# A nanobody against a MerR family transcriptional regulator

The target was a MerR family transcriptional regulator from Bacteroidota, possibly a single domain of it: MRDRVLVSVNEIMIHHQLDDTFINQVENYQLVSFVIKNSQKFIIADEMPRMEKIIRLHYDLDINMEGIEVIKNMLDRMEALQDEVRKLQNRLNIYE

The starting nanobody, numbered sequentially along its chain, was: EVQLVESGGGLVQAGGSLRLSCVASGITISDDSLAWYRQPPGNERDWVATIGDDSTAYADSVKGRFTVSRDNAKNTLYLQMNSLEPEDTATYYCWDIDPEIWGQGTLVTVSS

Modelled complex:
């Protein structure tokens, strides 16, 4: 994987039919990290699963952005546990 | 088996109060994020409130009237509903984000 694979926020907005208000709220609550390049916004590709989850929570499950901010710590813990499981599985596989 | 079981629903006159309970089994709610939803008759399910570690959030339609809380010793989520209006009539569900699971619901009817 290349370091810092970036996904265009404009492409994400078109694909999911999102508006600027939603993107600004995601940024204001620091729910994902944005990268500015050439006056355009990007998301690091590794954070796309988190972004997809936030989109689902807001649009499919009707939670407002204040409510998503409340569950942010739980999202962080879930991702940290998933990473640790992946690392342990990789260590076990070297003995095969 | 993970289960969420709501109770406390019933018939109440406008202006009244109810407290809903959601008892969790198979999971511990103390480090969890949970929510209340409601489904008015003939309508889609609407988010009502969320509780996290140290904070809560509410839908605009219930702010100032509803309070979400939990009792970790009883593994129970609560929704205190005050100043009830006929528009609050719905089946109320509790929801857990991980594992993602819904309760069976408890009916609240608010008469005018």
């Amino acid at each position: 994987m290349r370091d810092r694979v970036l996904v265009s926020v404009n492409e994400i907005m078109i694909h999911h039919q999102l508006d600027d208000t939603f993107i600004n709220q995601v940024e204001n609550y620091q729910l994902v990290s944005f990268v500015i390049k050439n006056s355009q916004k990007f998301i690091i590709a590794d954070e796309m699963p988190r972004m997809e989850k936030i989109i689902r929570l807001h649009y499919d499950l009707d939670i407002n952005m204040e409510g998503i901010e409340v569950i942010k710590n739980m999202l962080d813990r879930m991702e940290a546990l998933q990473d640790e499981v992946r690392k342990l599985q990789n260590r076990l596989n070297i003995y095969e | 088996e993970v289960q969420l079981v709501e109770s406390g629903g019933g018939l109440v006159q406008a202006g009244g109060s109810l407290r809903l309970s959601c008892v969790a089994s198979g999971i511990t709610i103390s480090d969890d994020s949970l929510a209340w939803y409601r489904q008015p008759p003939g309508n889609e399910r609407d988010w009502v409130a969320t509780i996290g570690d140290d904070s809560t959030a509410y839908a605009d339609s219930v702010k100032g009237r509803f309070t979400v809380s939990r009792d970790n010793a009883k593994n129970t989520l609560y929704l205190q509903m005050n100043s009830l209006e006929p528009e609050d009539t719905a089946t109320y569900y509790c929801w857990d984000i991980d594992p993602e699971i819904w309760g069976q619901g408890t009916l609240v009817t608010v008469s005018s």

All structures and effects described here came from computation, and none was measured in an experiment.

## The binder's loops along the target's helices

The first candidate combined S30K in CDR1 with D53N in CDR2 and was predicted to be deleterious relative to the starting design. Binder Ser30 had made no lasting contact, whereas Asp53 had formed a salt bridge with target Arg77. The variant could not be placed confidently on the target. Removing a negative charge and adding a positive one may have been unfavorable near that arginine, but the swaps could not be judged separately.

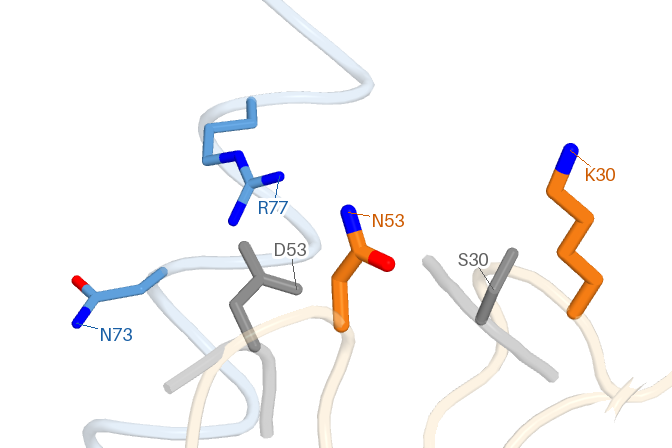
D53N and S30K are shown with target Asn73 and Arg77, with old side chains in gray, new ones in orange and target residues in blue. Only one of the repeated predictions is pictured each time, with dashes for its possible hydrogen bonds; only those that persist from model to model count as bonds in the text.

Pairing D32E in CDR1 with W95F in CDR3 was predicted to be beneficial. Binder Asp32 had only grazed target Met74, and Glu32 made no consistent contact. Phe95 lay against target Leu61, as the larger tryptophan had. Elsewhere, binder Ile97 reached target Ile71, and binder Asp98 and Glu100 gained salt bridges to target Lys53, although the backbone hydrogen bond between binder Asp31 and target Arg77 disappeared. The smaller ring may have let CDR3 settle more closely, but neither swap was tested alone. Both entered the baseline.

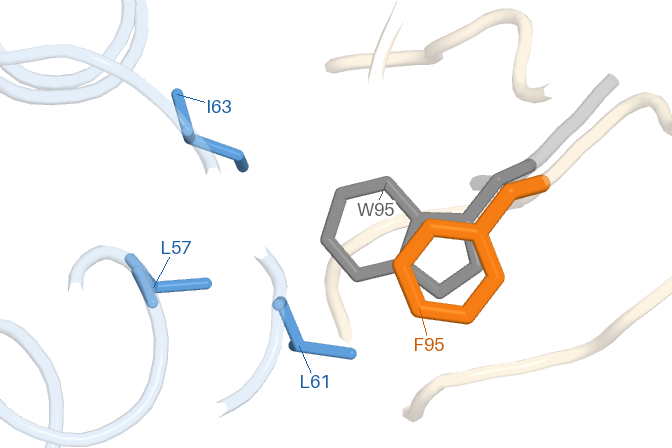
W95F is shown with target Leu57, Leu61 and Ile63.

The next candidate, S33T in CDR1 with Y58N in CDR2, came out as neutral in the predictions. Binder Thr33 touched target Ile71 and Met74 just as serine had. Asn58 kept the hydrogen bond to target Asn64, which involved the backbone and so presumably did not need the tyrosine ring. Neither swap was kept.

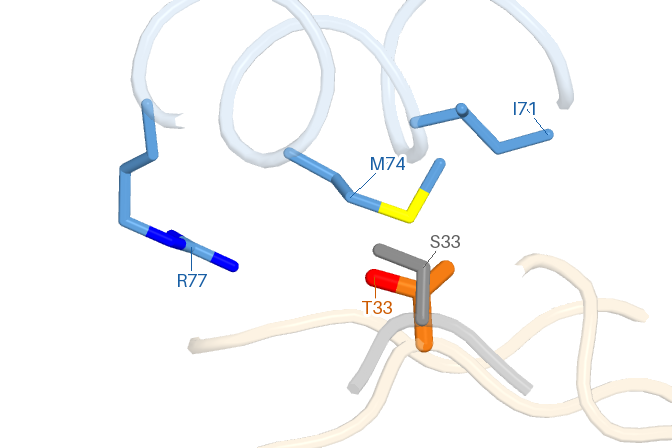
S33T is shown with target Ile71, Met74 and Arg77.

T56I, alone in CDR2, was also predicted to be neutral. Threonine and isoleucine each only brushed target Val70, suggesting that the position was too peripheral for extra hydrophobic surface to count. Binder Ile97 gained a backbone hydrogen bond to target Lys53 without any overall benefit, and the baseline stood.

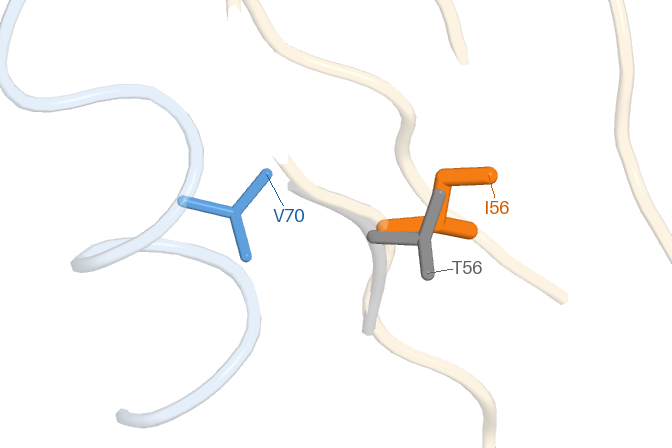
T56I is shown with target Val70.

For S55Q in CDR2 together with F95W, the predicted effect was strongly deleterious. Binder Ser55 had skimmed target Val70 and Phe95 had rested on target Leu61, but the variant had no reliable binding arrangement. The starting design had accommodated Trp95, so suspicion fell on the longer glutamine or on the combination. Both swaps were dropped.

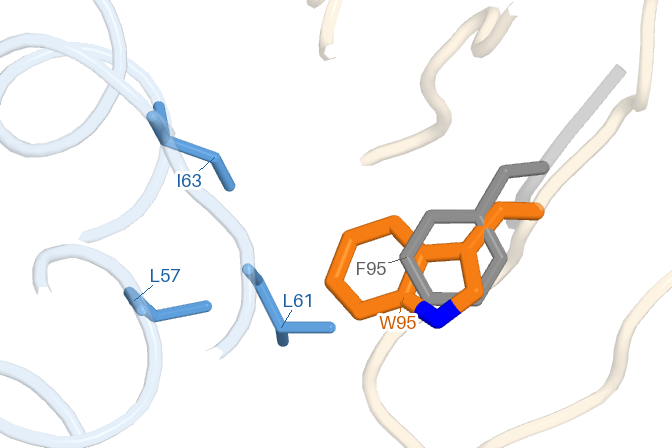
F95W is shown with target Leu57, Leu61 and Ile63.

S55A combined with E100K in CDR3 was predicted to be deleterious. Binder Ala55 made fuller contact with target Val70 than serine had. Glu100, however, had formed salt bridges with target Lys53 and Arg56, whereas Lys100 merely grazed target Leu61. Binder Asp98 also lost its bridge to Lys53. Reversing a charge beside basic target residues was the likelier cause, although this pair did not isolate it. The baseline was unchanged.

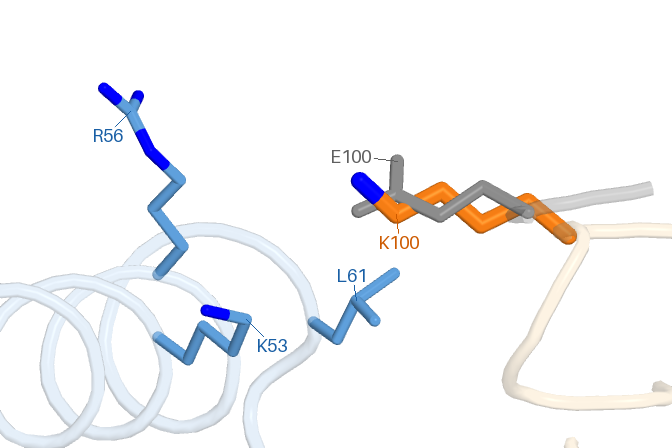
E100K is shown with target Lys53, Arg56 and Leu61.

## The surface around target Val70, Ile71 and Met74

A candidate carrying S33I and D53N was predicted to be beneficial. Binder Ser33 had touched target Ile71 and Met74, and isoleucine extended that contact to Leu75 and Met78, a nonpolar stretch well suited to a branched hydrocarbon side chain. Binder Asn53 gave up the salt bridge with target Arg77 and instead nestled against Arg77 and Met74. In CDR3, Asp98 lost contact with target Met74 and Met78, and Glu100 lost its bridge to target Lys53.

Better hydrophobic coverage plausibly outweighed those losses, though the credit could not be divided. D53N had also appeared in the first candidate, a reminder that a pair's result need not describe either member. Both swaps were carried forward.

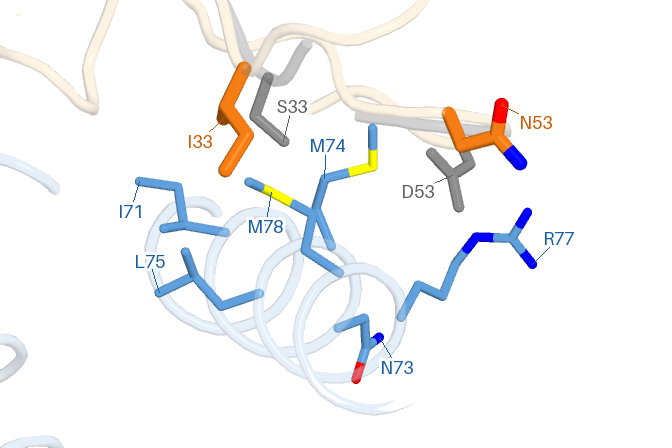
S33I and D53N are shown with target Ile71, Met74, Leu75, Arg77 and Met78.

With T50V alone in CDR2, the prediction was again beneficial. Binder Thr50 had sat against target Val70 and Ile71, and valine kept those neighbors while adding Gly67. Valine has nearly the shape of threonine, with a methyl in place of the hydroxyl, so it probably matched this nonpolar surface without demanding more room. Val50 joined the baseline.

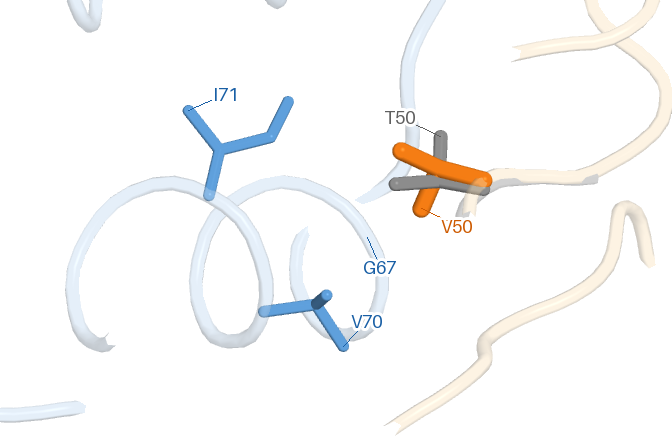
T50V is shown with target Gly67, Val70 and Ile71.

At the same position, V50R was predicted to be severely deleterious. Valine had fitted against target Gly67, Val70 and Ile71, but with arginine the model found no convincing placement for the binder. A long, charged side chain was probably unsuited to so close and nonpolar a site, and valine stayed.

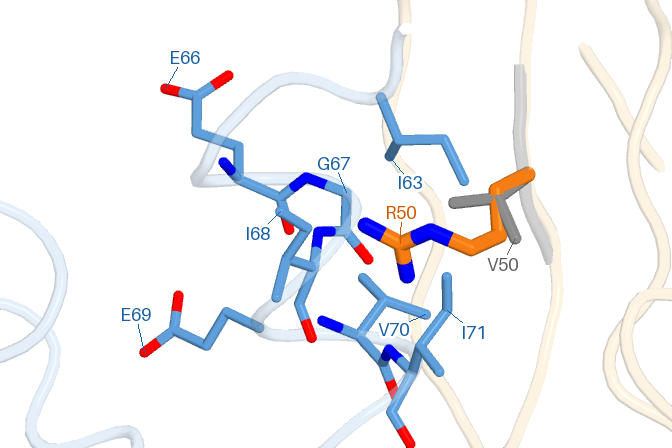
V50R, laid onto the earlier design's pose, is shown with target residues including Gly67, Val70 and Ile71.

## The hydrophobic patch and its margins

S30N in CDR1 and D98Y in CDR3 were together predicted to be deleterious. Binder Ser30 had lightly touched target Met74, and asparagine made no stable contact. Asp98 had formed a salt bridge with target Lys53, which the uncharged tyrosine only skimmed. Losing that charge pair seemed the more likely explanation, and the candidate was set aside.

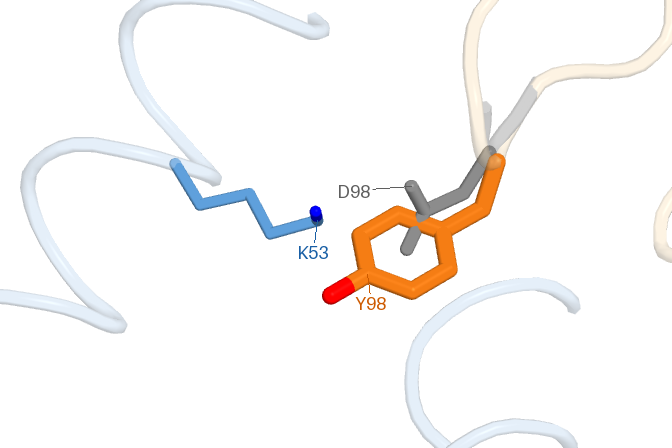
D98Y is shown with target Lys53.

The conservative swap V50I had a strongly deleterious predicted effect. Like valine, binder Ile50 contacted target Gly67, Val70 and Ile71. Yet binder Ile33 lost target Leu75, and binder Ile97 lost target Ile71. The extra carbon may have propped the surfaces apart, which showed why a swap's effects on other residues deserve as much attention as its own contacts. Val50 was retained.

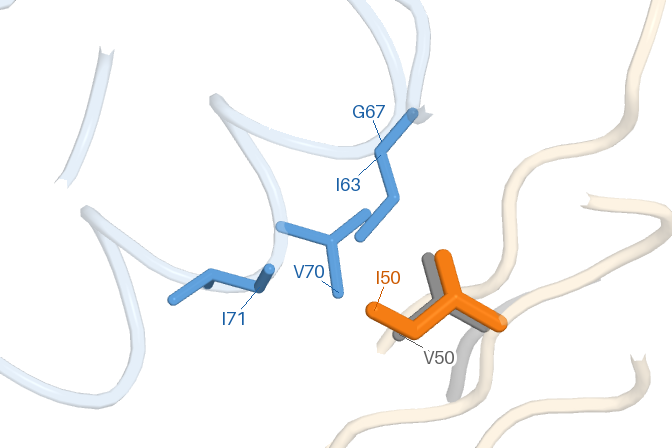
V50I is shown with target Ile63, Gly67, Val70 and Ile71.

Combining I33V with D54N in CDR2 was predicted to be deleterious. Binder Val33 still touched target Ile71 and Met74 but fell short of Leu75, and binder Asn53 lost contact with Met74. Position 54 had no persistent target contact with either side chain. The shorter residue at 33 was therefore the more plausible cause, although the lost charge at 54 could have contributed. Neither swap was adopted.

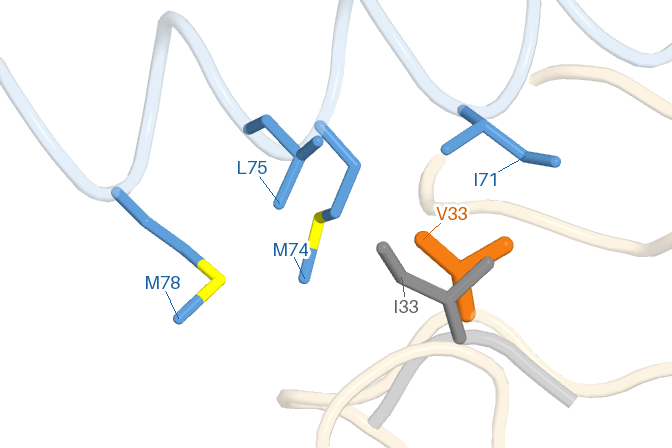
I33V is shown with target Ile71, Met74, Leu75 and Met78.

The prediction for N53Y with F95Y was likewise deleterious. Binder Tyr53 stayed against target Arg77 but lacked asparagine's contact with Met74. Tyr95 met target Leu61 just as phenylalanine had. A bulky ring at 53 or a hydroxyl near a nonpolar surface at 95 might have been responsible, but the contacts did not settle which. The baseline held.

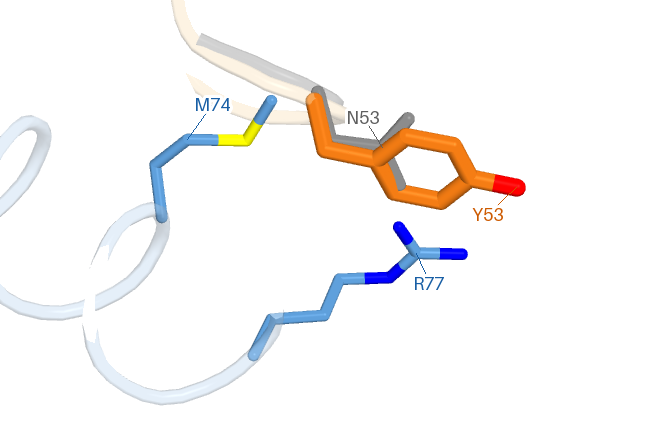
N53Y is shown with target Met74 and Arg77.

I33F together with Y58K was predicted to be highly deleterious. Binder Phe33 kept only target Met74, losing Ile71 and Leu75, and binder Asn53 also lost Met74. Lys58 preserved the backbone hydrogen bond to target Asn64. The rigid ring probably could not follow the helix surface as isoleucine had, though a cost from the new lysine could not be excluded. Both swaps were discarded.

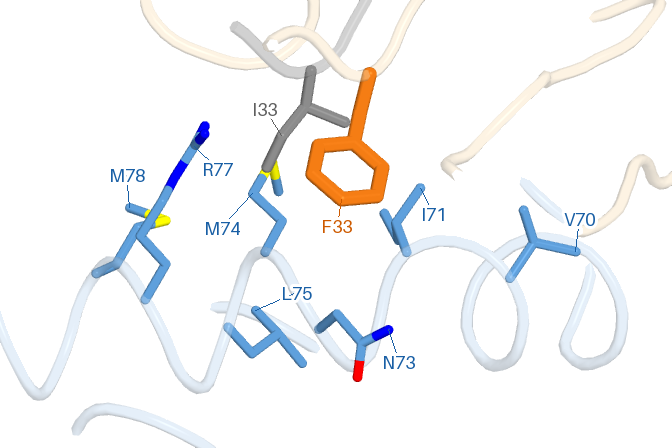
I33F is shown with target residues including Ile71, Met74 and Leu75.

A candidate with A57F in CDR2 and F95Y also drew a strongly deleterious prediction. Binder Ala57 had lain against target Glu66, and Phe95 against target Leu61, but the variant had no dependable modelled complex. Since Tyr95 had allowed a placement earlier, crowding by the large ring at 57 was a reasonable guess. The baseline was kept.

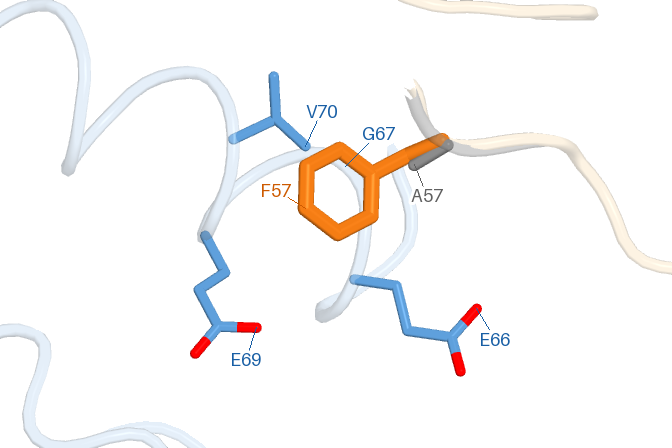
A57F, laid onto the earlier design's pose, is shown with target Glu66, Gly67, Glu69 and Val70.

## CDR3 beside target Lys53 and Arg56

On its own, E100R was predicted to be deleterious. Binder Glu100 had formed a salt bridge with target Arg56, and arginine put a like charge beside it instead. Arg100 did lie against target Leu61, but binder Asp98 lost its bridge to target Lys53. This echoed the candidate containing E100K and supported a preference for negative charge here, so Glu100 remained.

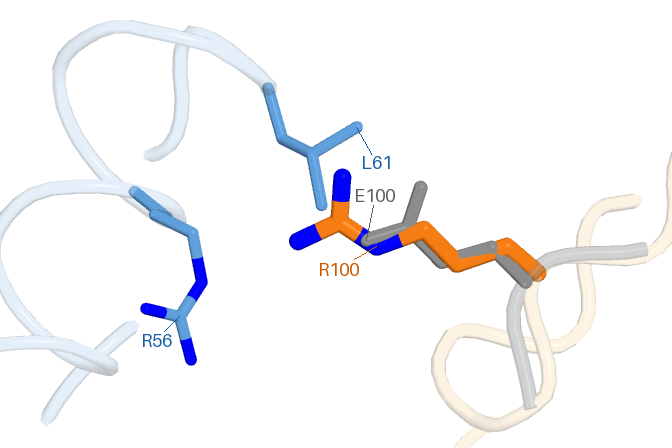
E100R is shown with target Arg56 and Leu61.

D98W alone was predicted to be strongly deleterious. In place of aspartate's salt bridge, binder Trp98 made a backbone hydrogen bond to target Lys53 and leaned against Lys53 and Leu75. Binder Glu100 even gained a bridge to Lys53. These new contacts did not explain so large a drop, but as with tyrosine, an aromatic ring appeared to be a poor substitute for the small acid. Asp98 was kept.

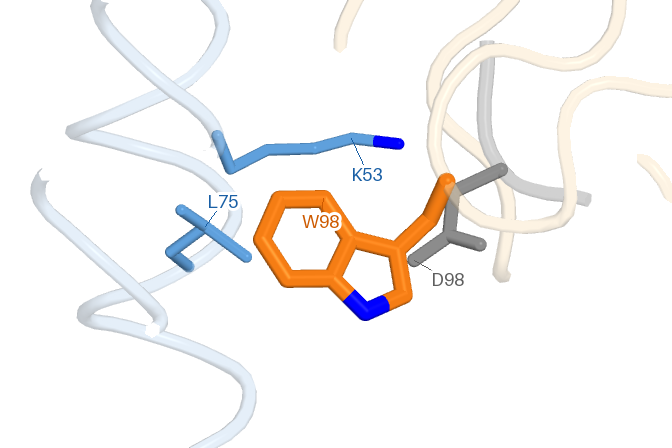
D98W is shown with target Lys53 and Leu75.

## The interface as a whole

The best design carried D32E, S33I, T50V, D53N and W95F. It was predicted to be far better than the start, with a confidently modelled interface.

Its sequence was: EVQLVESGGGLVQAGGSLRLSCVASGITISDEILAWYRQPPGNERDWVAVIGNDSTAYADSVKGRFTVSRDNAKNTLYLQMNSLEPEDTATYYCFDIDPEIWGQGTLVTVSS

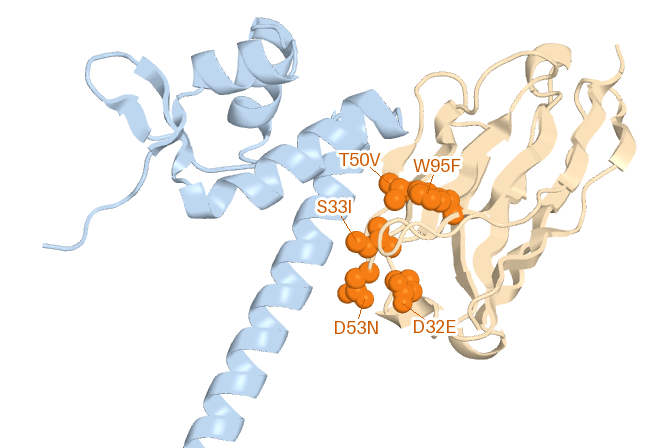
The whole final complex is shown with the target in pale blue, the binder in pale orange and the side chains that differ from the start as orange spheres.

The predictions favored closely fitted aliphatic side chains on the target's hydrophobic surface. These were isoleucine at binder position 33, against target Ile71, Met74 and Leu75, and valine at 50, against target Gly67, Val70 and Ile71, with binder Ile97 also meeting Ile71. Binder Phe95 covered target Leu61, and Asn53 lay against target Met74 and Arg77, though each was introduced only as part of a pair. Charge mattered in CDR3, where the acids Asp98 and Glu100 paired with target Lys53 and Arg56.

The framework supplied contacts that were never varied: binder Tyr37 met target Leu61, Trp47 lay along the target's Asp62–Asn64 loop, and Lys63 paired with target Glu66. Binder Asp46 remained near the like charge of target Asp62, and relieving that was untested. Binder Tyr58 contributed a backbone hydrogen bond to target Asn64 that survived changes of side chain.

The predictions most directly disfavored side chains larger than valine at binder position 50, an aromatic ring at 98 and a positive charge at 100. Paired swaps also cautioned against shortening Ile33, placing rings at 33, 53 or 57, and lengthening Ser55. Overall, they favored nonpolar side chains of just the right size on the hydrophobic patch, with acids facing the basic residues beside it.